Substitutions in a nanobody against a DUF3297 family protein

The target is a DUF3297 family protein from Comamonas: MTQPTERPALPDHLSIDPRSPHFVAAVFEHDVGIRFNGQERQDVEEYCVSEGWVKVPAGKTLDRKGRPLLMKLKGTVEAYYR

The starting nanobody, numbered sequentially along its chain: QVQLQESGGGLVQPGGSLRLSCAASGFTFLVRYMRWYRQAPGEEREFVAFIYVSGDTENYADSVKGRFTISRDNGKNTLYLQMNSLKPEDTAVYFCVALYSITRPSWGQGTQVTVSS

Modelled complex:
């Protein structure tokens, strides 16, 4: 009898980039939400709750691999599963 | 915005195979991950597989591991799910999902897969 897969605890530091040491594949089996300074953001590429920052696209131009230039915004970060 | 269209579903006998396709259009270079999910009647949505669009990293739900293969065609904006050794419990609507970021999915309309004798 197959049991449902449990959601992992959301890590303190998470990156969407699989080459990052902060990539956790199991988290991306689920939908993740991010609040920054109390407001939802839909453009977060990387976050760290304890250090209090997110990385988001710095503009609309992407490189050929679909990666935007990122900027770090410091503030209050909350990560949760939707 | 990315638009997703699944195809390749149908009726198949147990032990059979199907290959699902998901054609992506629009601003496809924004996409970082693509995923397959499925939903059986009366059930919650279940994760099936994901792949990073560069093609290097993939992962599968335990229930399909070894039977399903997620892949992406070089130079095309198309995601595939090769489904082998199909079982009645694989019956579901299969959805393609594209992610731009950690939080921002785009969903397809779904394609029905029915496995029955």
């Amino acid at each position: 009898m197959t049991q449902p897969t449990e959601r992992p605890a959301l890590p303190d530091h998470l990156s969407i980039d699989p080459r990052s040491p902060h990539f956790v594949a199991a988290v991306f089996e689920h939908d993740v939400g991010i609040r920054f300074n109390g407001q939802e953001r839909q453009d977060v590429e990387e976050y760290c709750v304890s250090e209090g920052w997110v990385k988001v696209p710095a503009g609309k131009t992407l490189d050929r691999k679909g990666r935007p230039l990122l900027m770090k915004l410091k503030g209050t970060v909350e990560a949760y599963y939707r | 915005q990315v638009q997703l269209q699944e195809s390749g579903g149908g009726l198949v006998q147990p032990g059979g195979s199907l290959r699902l396709s998901c054609a992506a259009s629009g601003f496809t270079f924004l996409v970082r991950y693509m995923r397959w999910y499925r939903q059986a009647p009366g059930e919650e949505r279940e994760f099936v597989a994901f792949i990073y669009v560069s093609g290097d990293t993939e992962n599968y739900a335990d229930s399909v591991k070894g039977r399903f293969t997620i892949s992406r065609d070089n130079g095309k904006n198309t995601l595939y799910l090769q489904m082998n050794s199909l079982k009645p419990e694989d019956t579901a609507v299969y959805f393609c999902v594209a992610l731009y970021s950690i939080t921002r999915p785009s969903w397809g309309q779904g394609t029905q897969v029915t496995v029955s004798s």

All structures and outcomes here are computed predictions, not laboratory measurements.

1. Does binding get worse or better with Y52R+Y100D+S101E in the binder? Prediction: worse, most likely. In the starting design, our first reference, binder Y52 rests against target P18, Y100 grazes target I16 and E45, and S101 hydrogen-bonds to the backbone of target Q42. The mutant cannot be placed reliably. Its new acids may be repelled by target D43 and E45, but no substitution can be singled out.

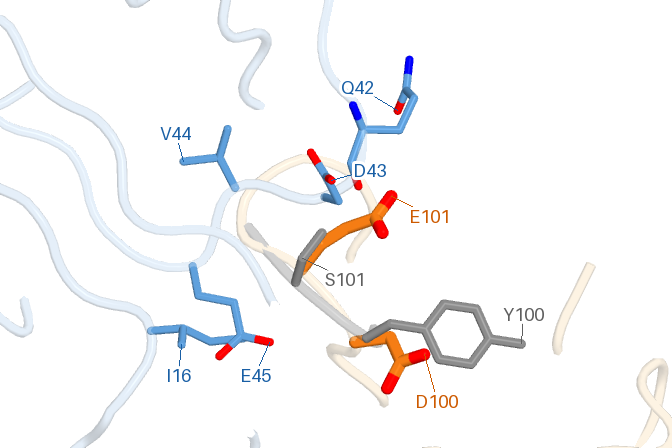
S101E and Y100D, with old side chains gray, new ones orange, and target I16, Q42, D43, V44 and E45 blue. The close-ups each come from a single predicted structure, whose polar contacts are dashed; some don't hold up in repeat predictions, and the text doesn't count them.

2. Does Y100R strengthen binding? Prediction: no, it stays about the same. Arginine could pair with target E45, but only brushes it. Elsewhere, contacts with target I16, P18 and A25 are lost at no evident cost. The reference stands.

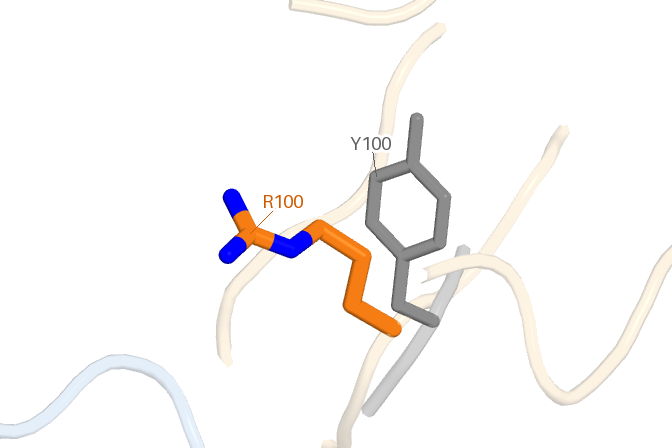
Y100R, with no target residue near enough to draw.

3. Is the L30W mutant expected to bind more strongly? Prediction: no, it appears comparable. Binder L30, in CDR1, has no steady partner, whereas tryptophan reaches target K60, L62 and P68. Extra contact need not bring a benefit, and leucine stays.

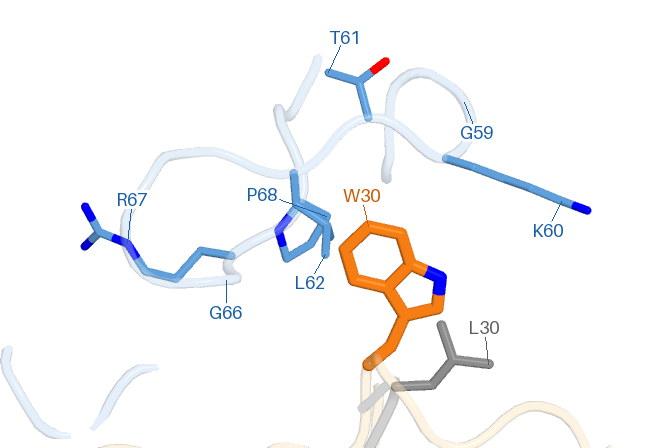
L30W beside target K60, L62 and P68.

4. How does R32K+T103S+R104S compare with the reference? Prediction: it probably outperforms it. Binder K32 loses target P68 but keeps the I16 contact and the salt bridge to E45. In CDR3, S103 gives up target V32, G33 and I34 while still bonding to the R41 backbone, and S104 adds a hydrogen bond to the backbone of target Q42. Binder D56 also gains a salt bridge to target R19. These polar gains may explain the result, though credit belongs to the set. This mutant becomes the reference.

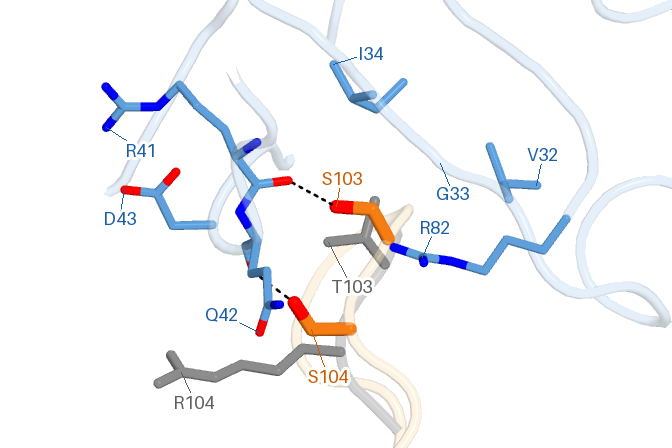
T103S and R104S with target V32, G33, I34, R41 and Q42.

5. What would you expect from Y52D? Prediction: weaker binding, likely. The tyrosine in CDR2 lies against target P18, as aromatic rings often do with proline. Aspartate finds no lasting contact, presumably because it is too short to reach. The reference keeps Y52.

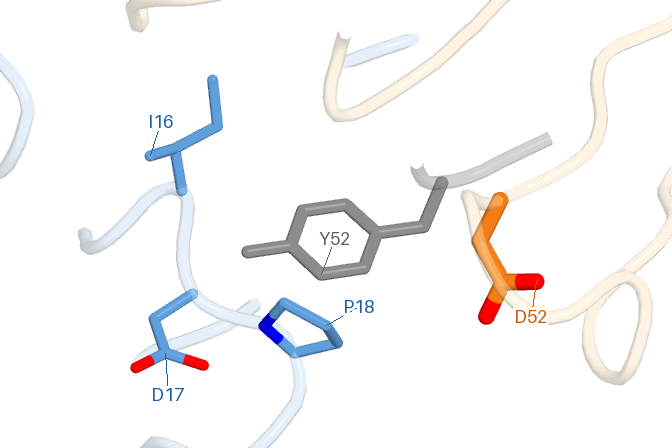
Y52D near target I16, D17 and P18.

6. Is binding worse or better with F29Q? Prediction: most likely neither. Binder F29, in CDR1, only skims target K60. The glutamine and neighboring L30 both meet target L62, while binder D56 loses its salt bridge to target R19. These changes may cancel or simply matter little, and the substitution is dropped.

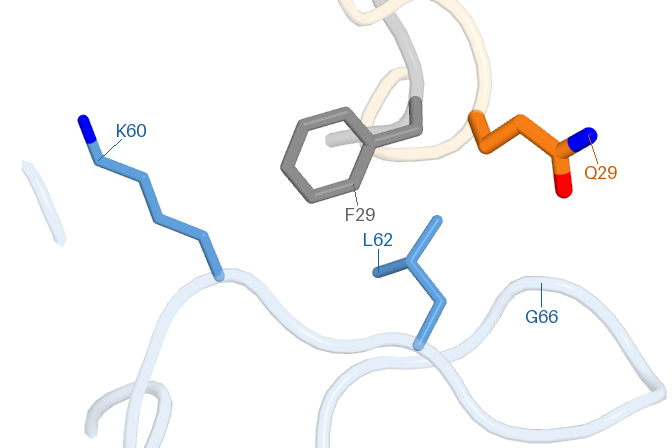
F29Q with target K60, L62 and G66.

7. Does Y52E+D56G+S103D strengthen binding? Prediction: no, binding gets weaker. In the reference, these positions respectively touch target P18, pair with R19 and hydrogen-bond to the R41 backbone. The mutant has no dependable modelled arrangement, so contacts cannot tell us which substitution is responsible. The reference is unchanged.

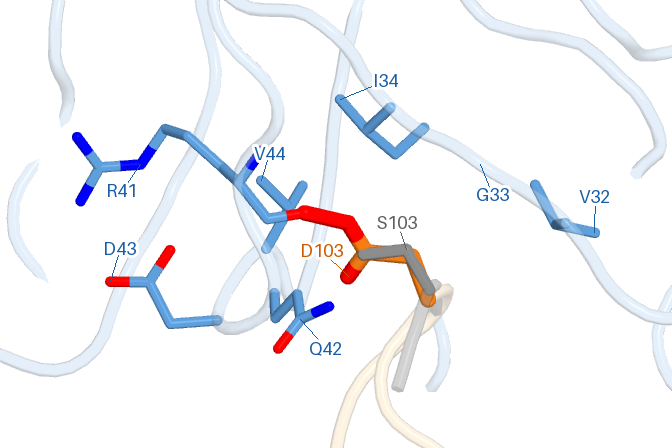
S103D among target G33, I34, R41, Q42, D43 and V44.

8. Is K32V+Y52I+I102M expected to bind more strongly? Prediction: no, it appears to bind more weakly. Binder I102 normally nestles among target L14, F28, V32, I34, V44 and Y47, and flexible methionine may fit there less well. Valine also cannot form the salt bridge to target E45, and the ring against target P18 is gone. With the mutant's placement uncertain, any of these could matter. None is kept.

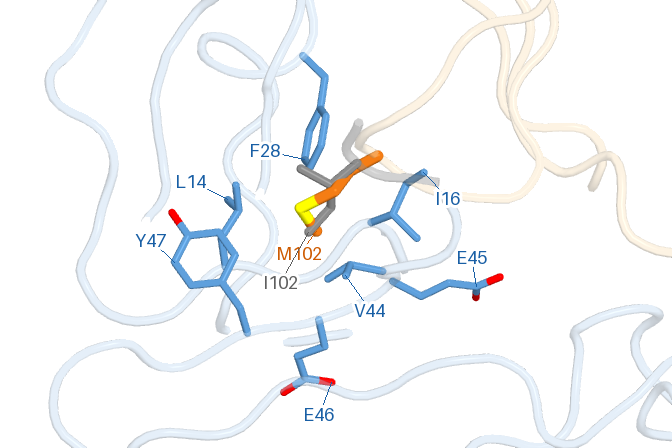
I102M with target L14, F28, V44 and Y47.

9. How does S101W fare against the reference? Prediction: it probably underperforms. Binder S101 sits against target D43 and bonds to the Q42 backbone. With tryptophan, no convincing complex emerges, suggesting that this stretch of CDR3 has no room for so large a ring. Serine remains.

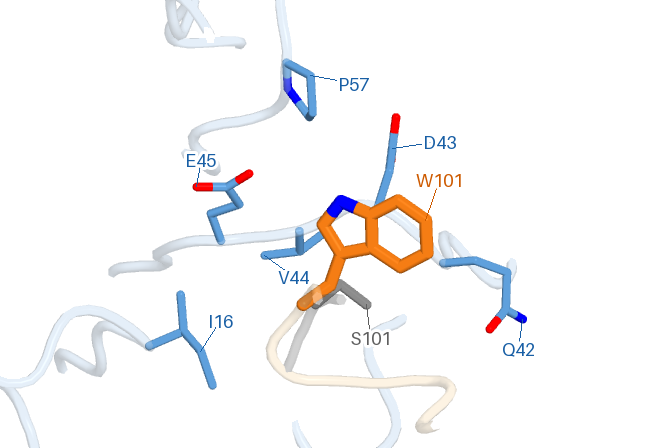
S101W beside target Q42, D43, E45 and P57.

10. What should happen with Y33I+G55L+S103D? Prediction: stronger binding, probably. Binder I33 trades tyrosine's contacts with target I16, P18 and F23 for F28, while L55 reaches target P18 where glycine offered nothing steady. Binder D103 exchanges the bond to target R41 for bonds to the D43 and V44 backbone, plausibly because a carboxylate accepts hydrogen bonds well from backbone amides. Binder F50 and Y52 gain contacts too, although D56 loses its salt bridge. All three substitutions enter the reference, including S103D, which fared differently in the company it had in mutant 7.

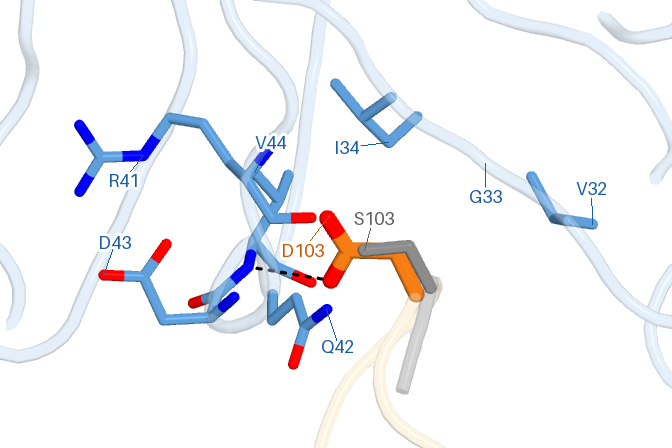
S103D with target G33, I34, R41, Q42, D43 and V44.

11. Does binding to the target get worse or better with R35G+S54R+S101G? Prediction: worse, most likely. Binder R35 forms a salt bridge with target D31 and bonds to the backbone of F28 and H30, and glycine does none of this. That loss is a plausible cause, but binder G101 also lets go of target D43, and R54 finds no steady partner. The reference holds.

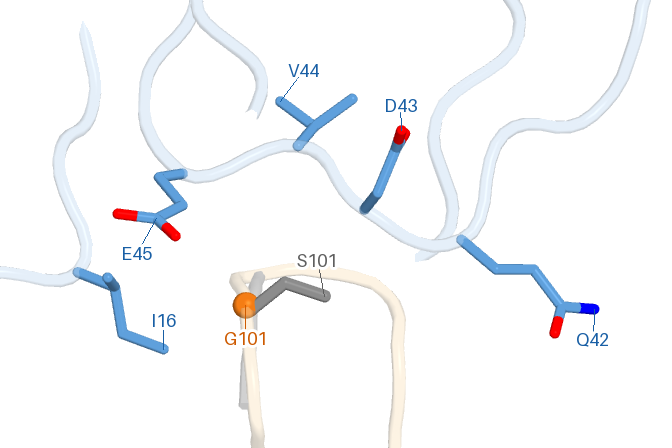
S101G near target I16, D43 and V44.

12. Does I33V+L55F+S101N strengthen binding? Prediction: no, it gets far weaker. Binder F55 adds contact with target R19, and N101 bonds to the backbone of target Q42. However, both the shortened residue 33 and binder F50 lose target F28, and binder S104 loses its hydrogen bond. Uncovering that hydrophobic ring may outweigh the gains, though no substitution is isolated. All are discarded.

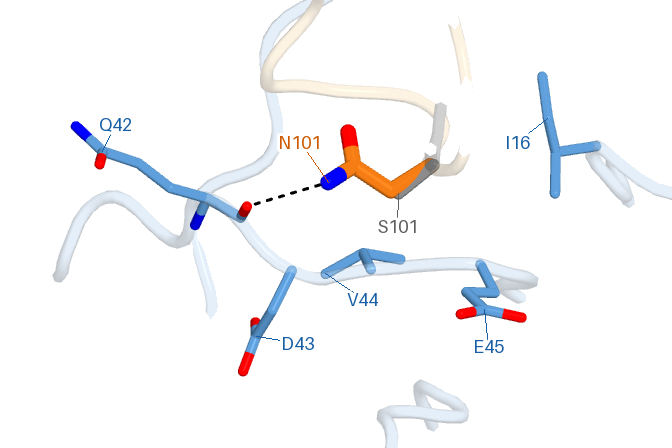
S101N beside target Q42, D43 and E45.

13. Should the S104T mutant bind more strongly? Prediction: no, it appears to bind more weakly. Threonine adds only a methyl group and, like serine, touches target Q42 and bonds to its backbone. The contacts do not explain the difference. Serine stays.

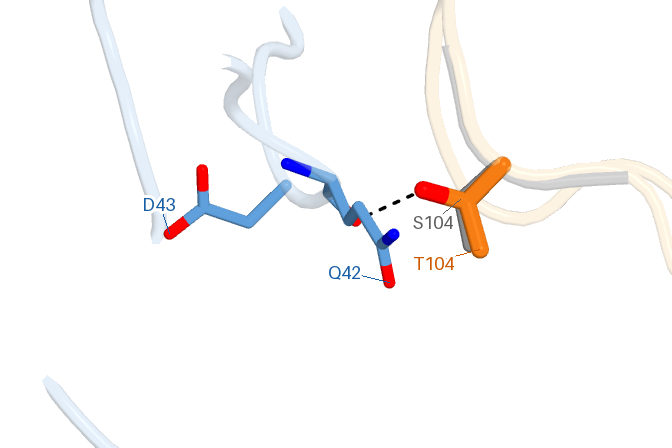
S104T with target Q42 and D43.

14. How does P105S measure up to the reference? Prediction: it probably does better. The proline lightly touches target D31, and serine has no steady contact. Elsewhere, binder D103 comes close to the like-charged target D43, hardly an obvious advantage. Removing proline's rigidity may let CDR3 settle better, but that is conjecture. This mutant is the new reference.

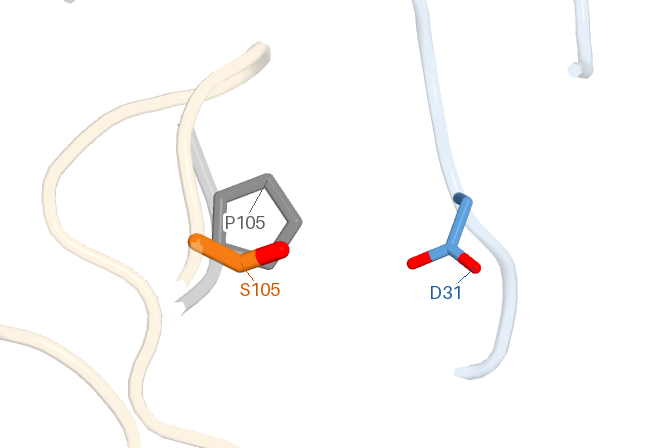
P105S near target D31.

15. What would you expect of S54D+S101T+S104H? Prediction: roughly unchanged binding. Binder residue 54 stays peripheral, grazing target R19 instead of P18. Binder T101 adds target E45 to its D43 contact, and H104 preserves serine's interactions with target Q42. The main contacts survive, which may explain the tie, and the reference is retained.

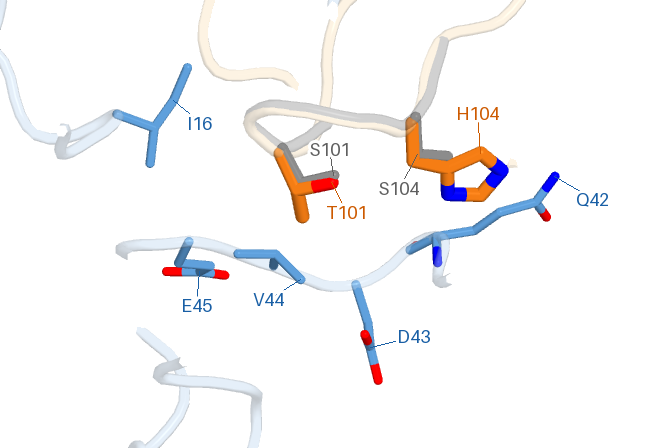
S101T and S104H with target Q42, D43 and E45.

16. Will binding be worse or better with I102K? Prediction: far worse, most likely. Binder I102 fills the hydrophobic pocket around target L14, F28, V32 and Y47, and its backbone bonds to that of target V44. The mutant has no trustworthy placement, probably because burying a charged amine among such side chains is costly. Isoleucine stays.

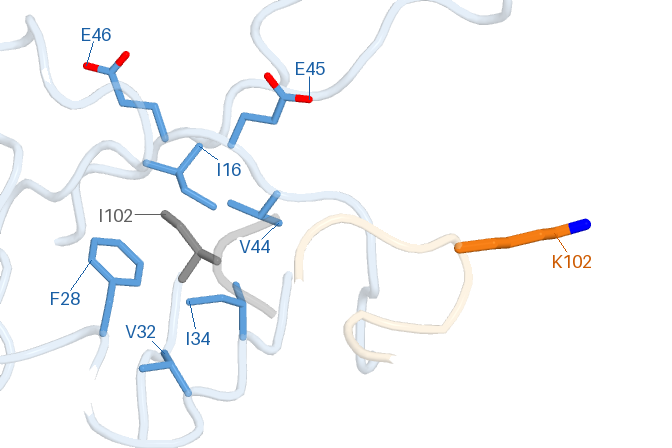
I102K overlaid on the earlier design's pose, with target F28, V32, I34 and V44.

17. Does Y52E alone strengthen binding? Prediction: yes, it does. Glutamate keeps contact with target P18 but gives up tyrosine's contacts with I16 and F23, including a bond to the I16 backbone, so the contacts do not account for the gain. Unlike aspartate in mutant 5, it reaches the proline, but the surrounding binder has also changed since mutants 5 and 7. Length and context may both matter. Y52E joins the reference.

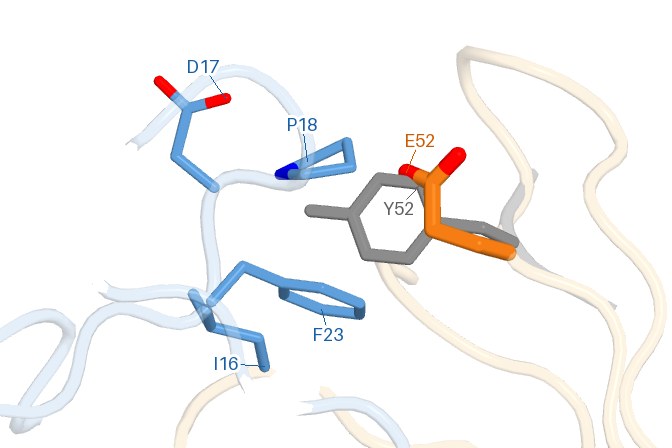
Y52E beside target I16, D17, P18 and F23.

18. Is L99V+D103I+S104A expected to bind more strongly? Prediction: no, it appears to bind far more weakly. Binder residue 99 is marginal before and after. Binder I103 and A104 still lie against the target but lose the hydrogen bonds to its Q42, D43 and V44 backbone and to R82. This suggests that filling the space is not enough here, although the substitutions are not separated. The reference stands.

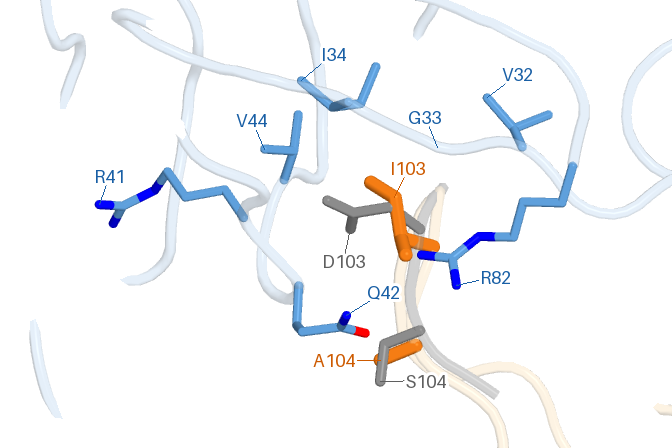
D103I and S104A with target G33, I34, Q42, V44 and R82.

The best design overall is mutant 17, predicted to be far better than the start, with a confidently modelled interface. It carries R32K+Y33I+Y52E+G55L+T103D+R104S+P105S: QVQLQESGGGLVQPGGSLRLSCAASGFTFLVKIMRWYRQAPGEEREFVAFIEVSLDTENYADSVKGRFTISRDNGKNTLYLQMNSLKPEDTAVYFCVALYSIDSSSWGQGTQVTVSS

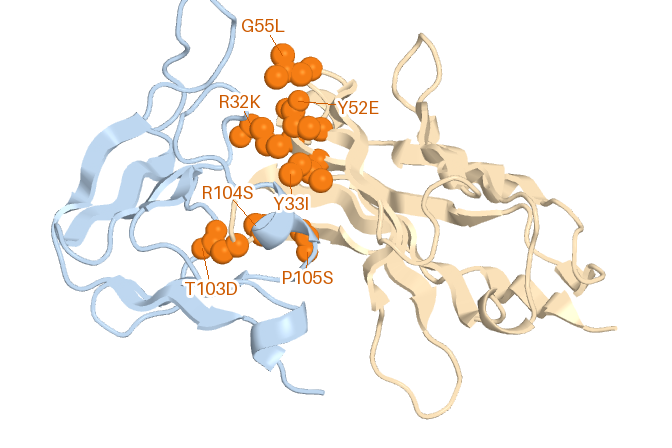
The final complex, with the target pale blue, the binder pale orange and side chains that differ from the start as orange spheres.

So what does this target want? The predictions favor a CDR3 with hydrophobic I102 in the pocket around target F28 and V44, followed by polar D103 and S104 bonding to the target backbone from Q42 to V44. They favor a small residue at binder position 101 and serine over proline at 105.

Around this core, they favor positive binder residues at 32 and 35 facing target E45 and D31, hydrophobic I33 and F50 covering target F28, and aromatic Y37 and F47 against target E29. Binder E52 and L55 suit target P18.

They disfavor lysine at binder position 102, tryptophan at 101, aspartate at 52 and threonine at 104, along with combinations that remove R35, uncover target F28 or strip the hydrogen bonds from binder positions 103 and 104. Extra contact near target L62 brings no predicted benefit.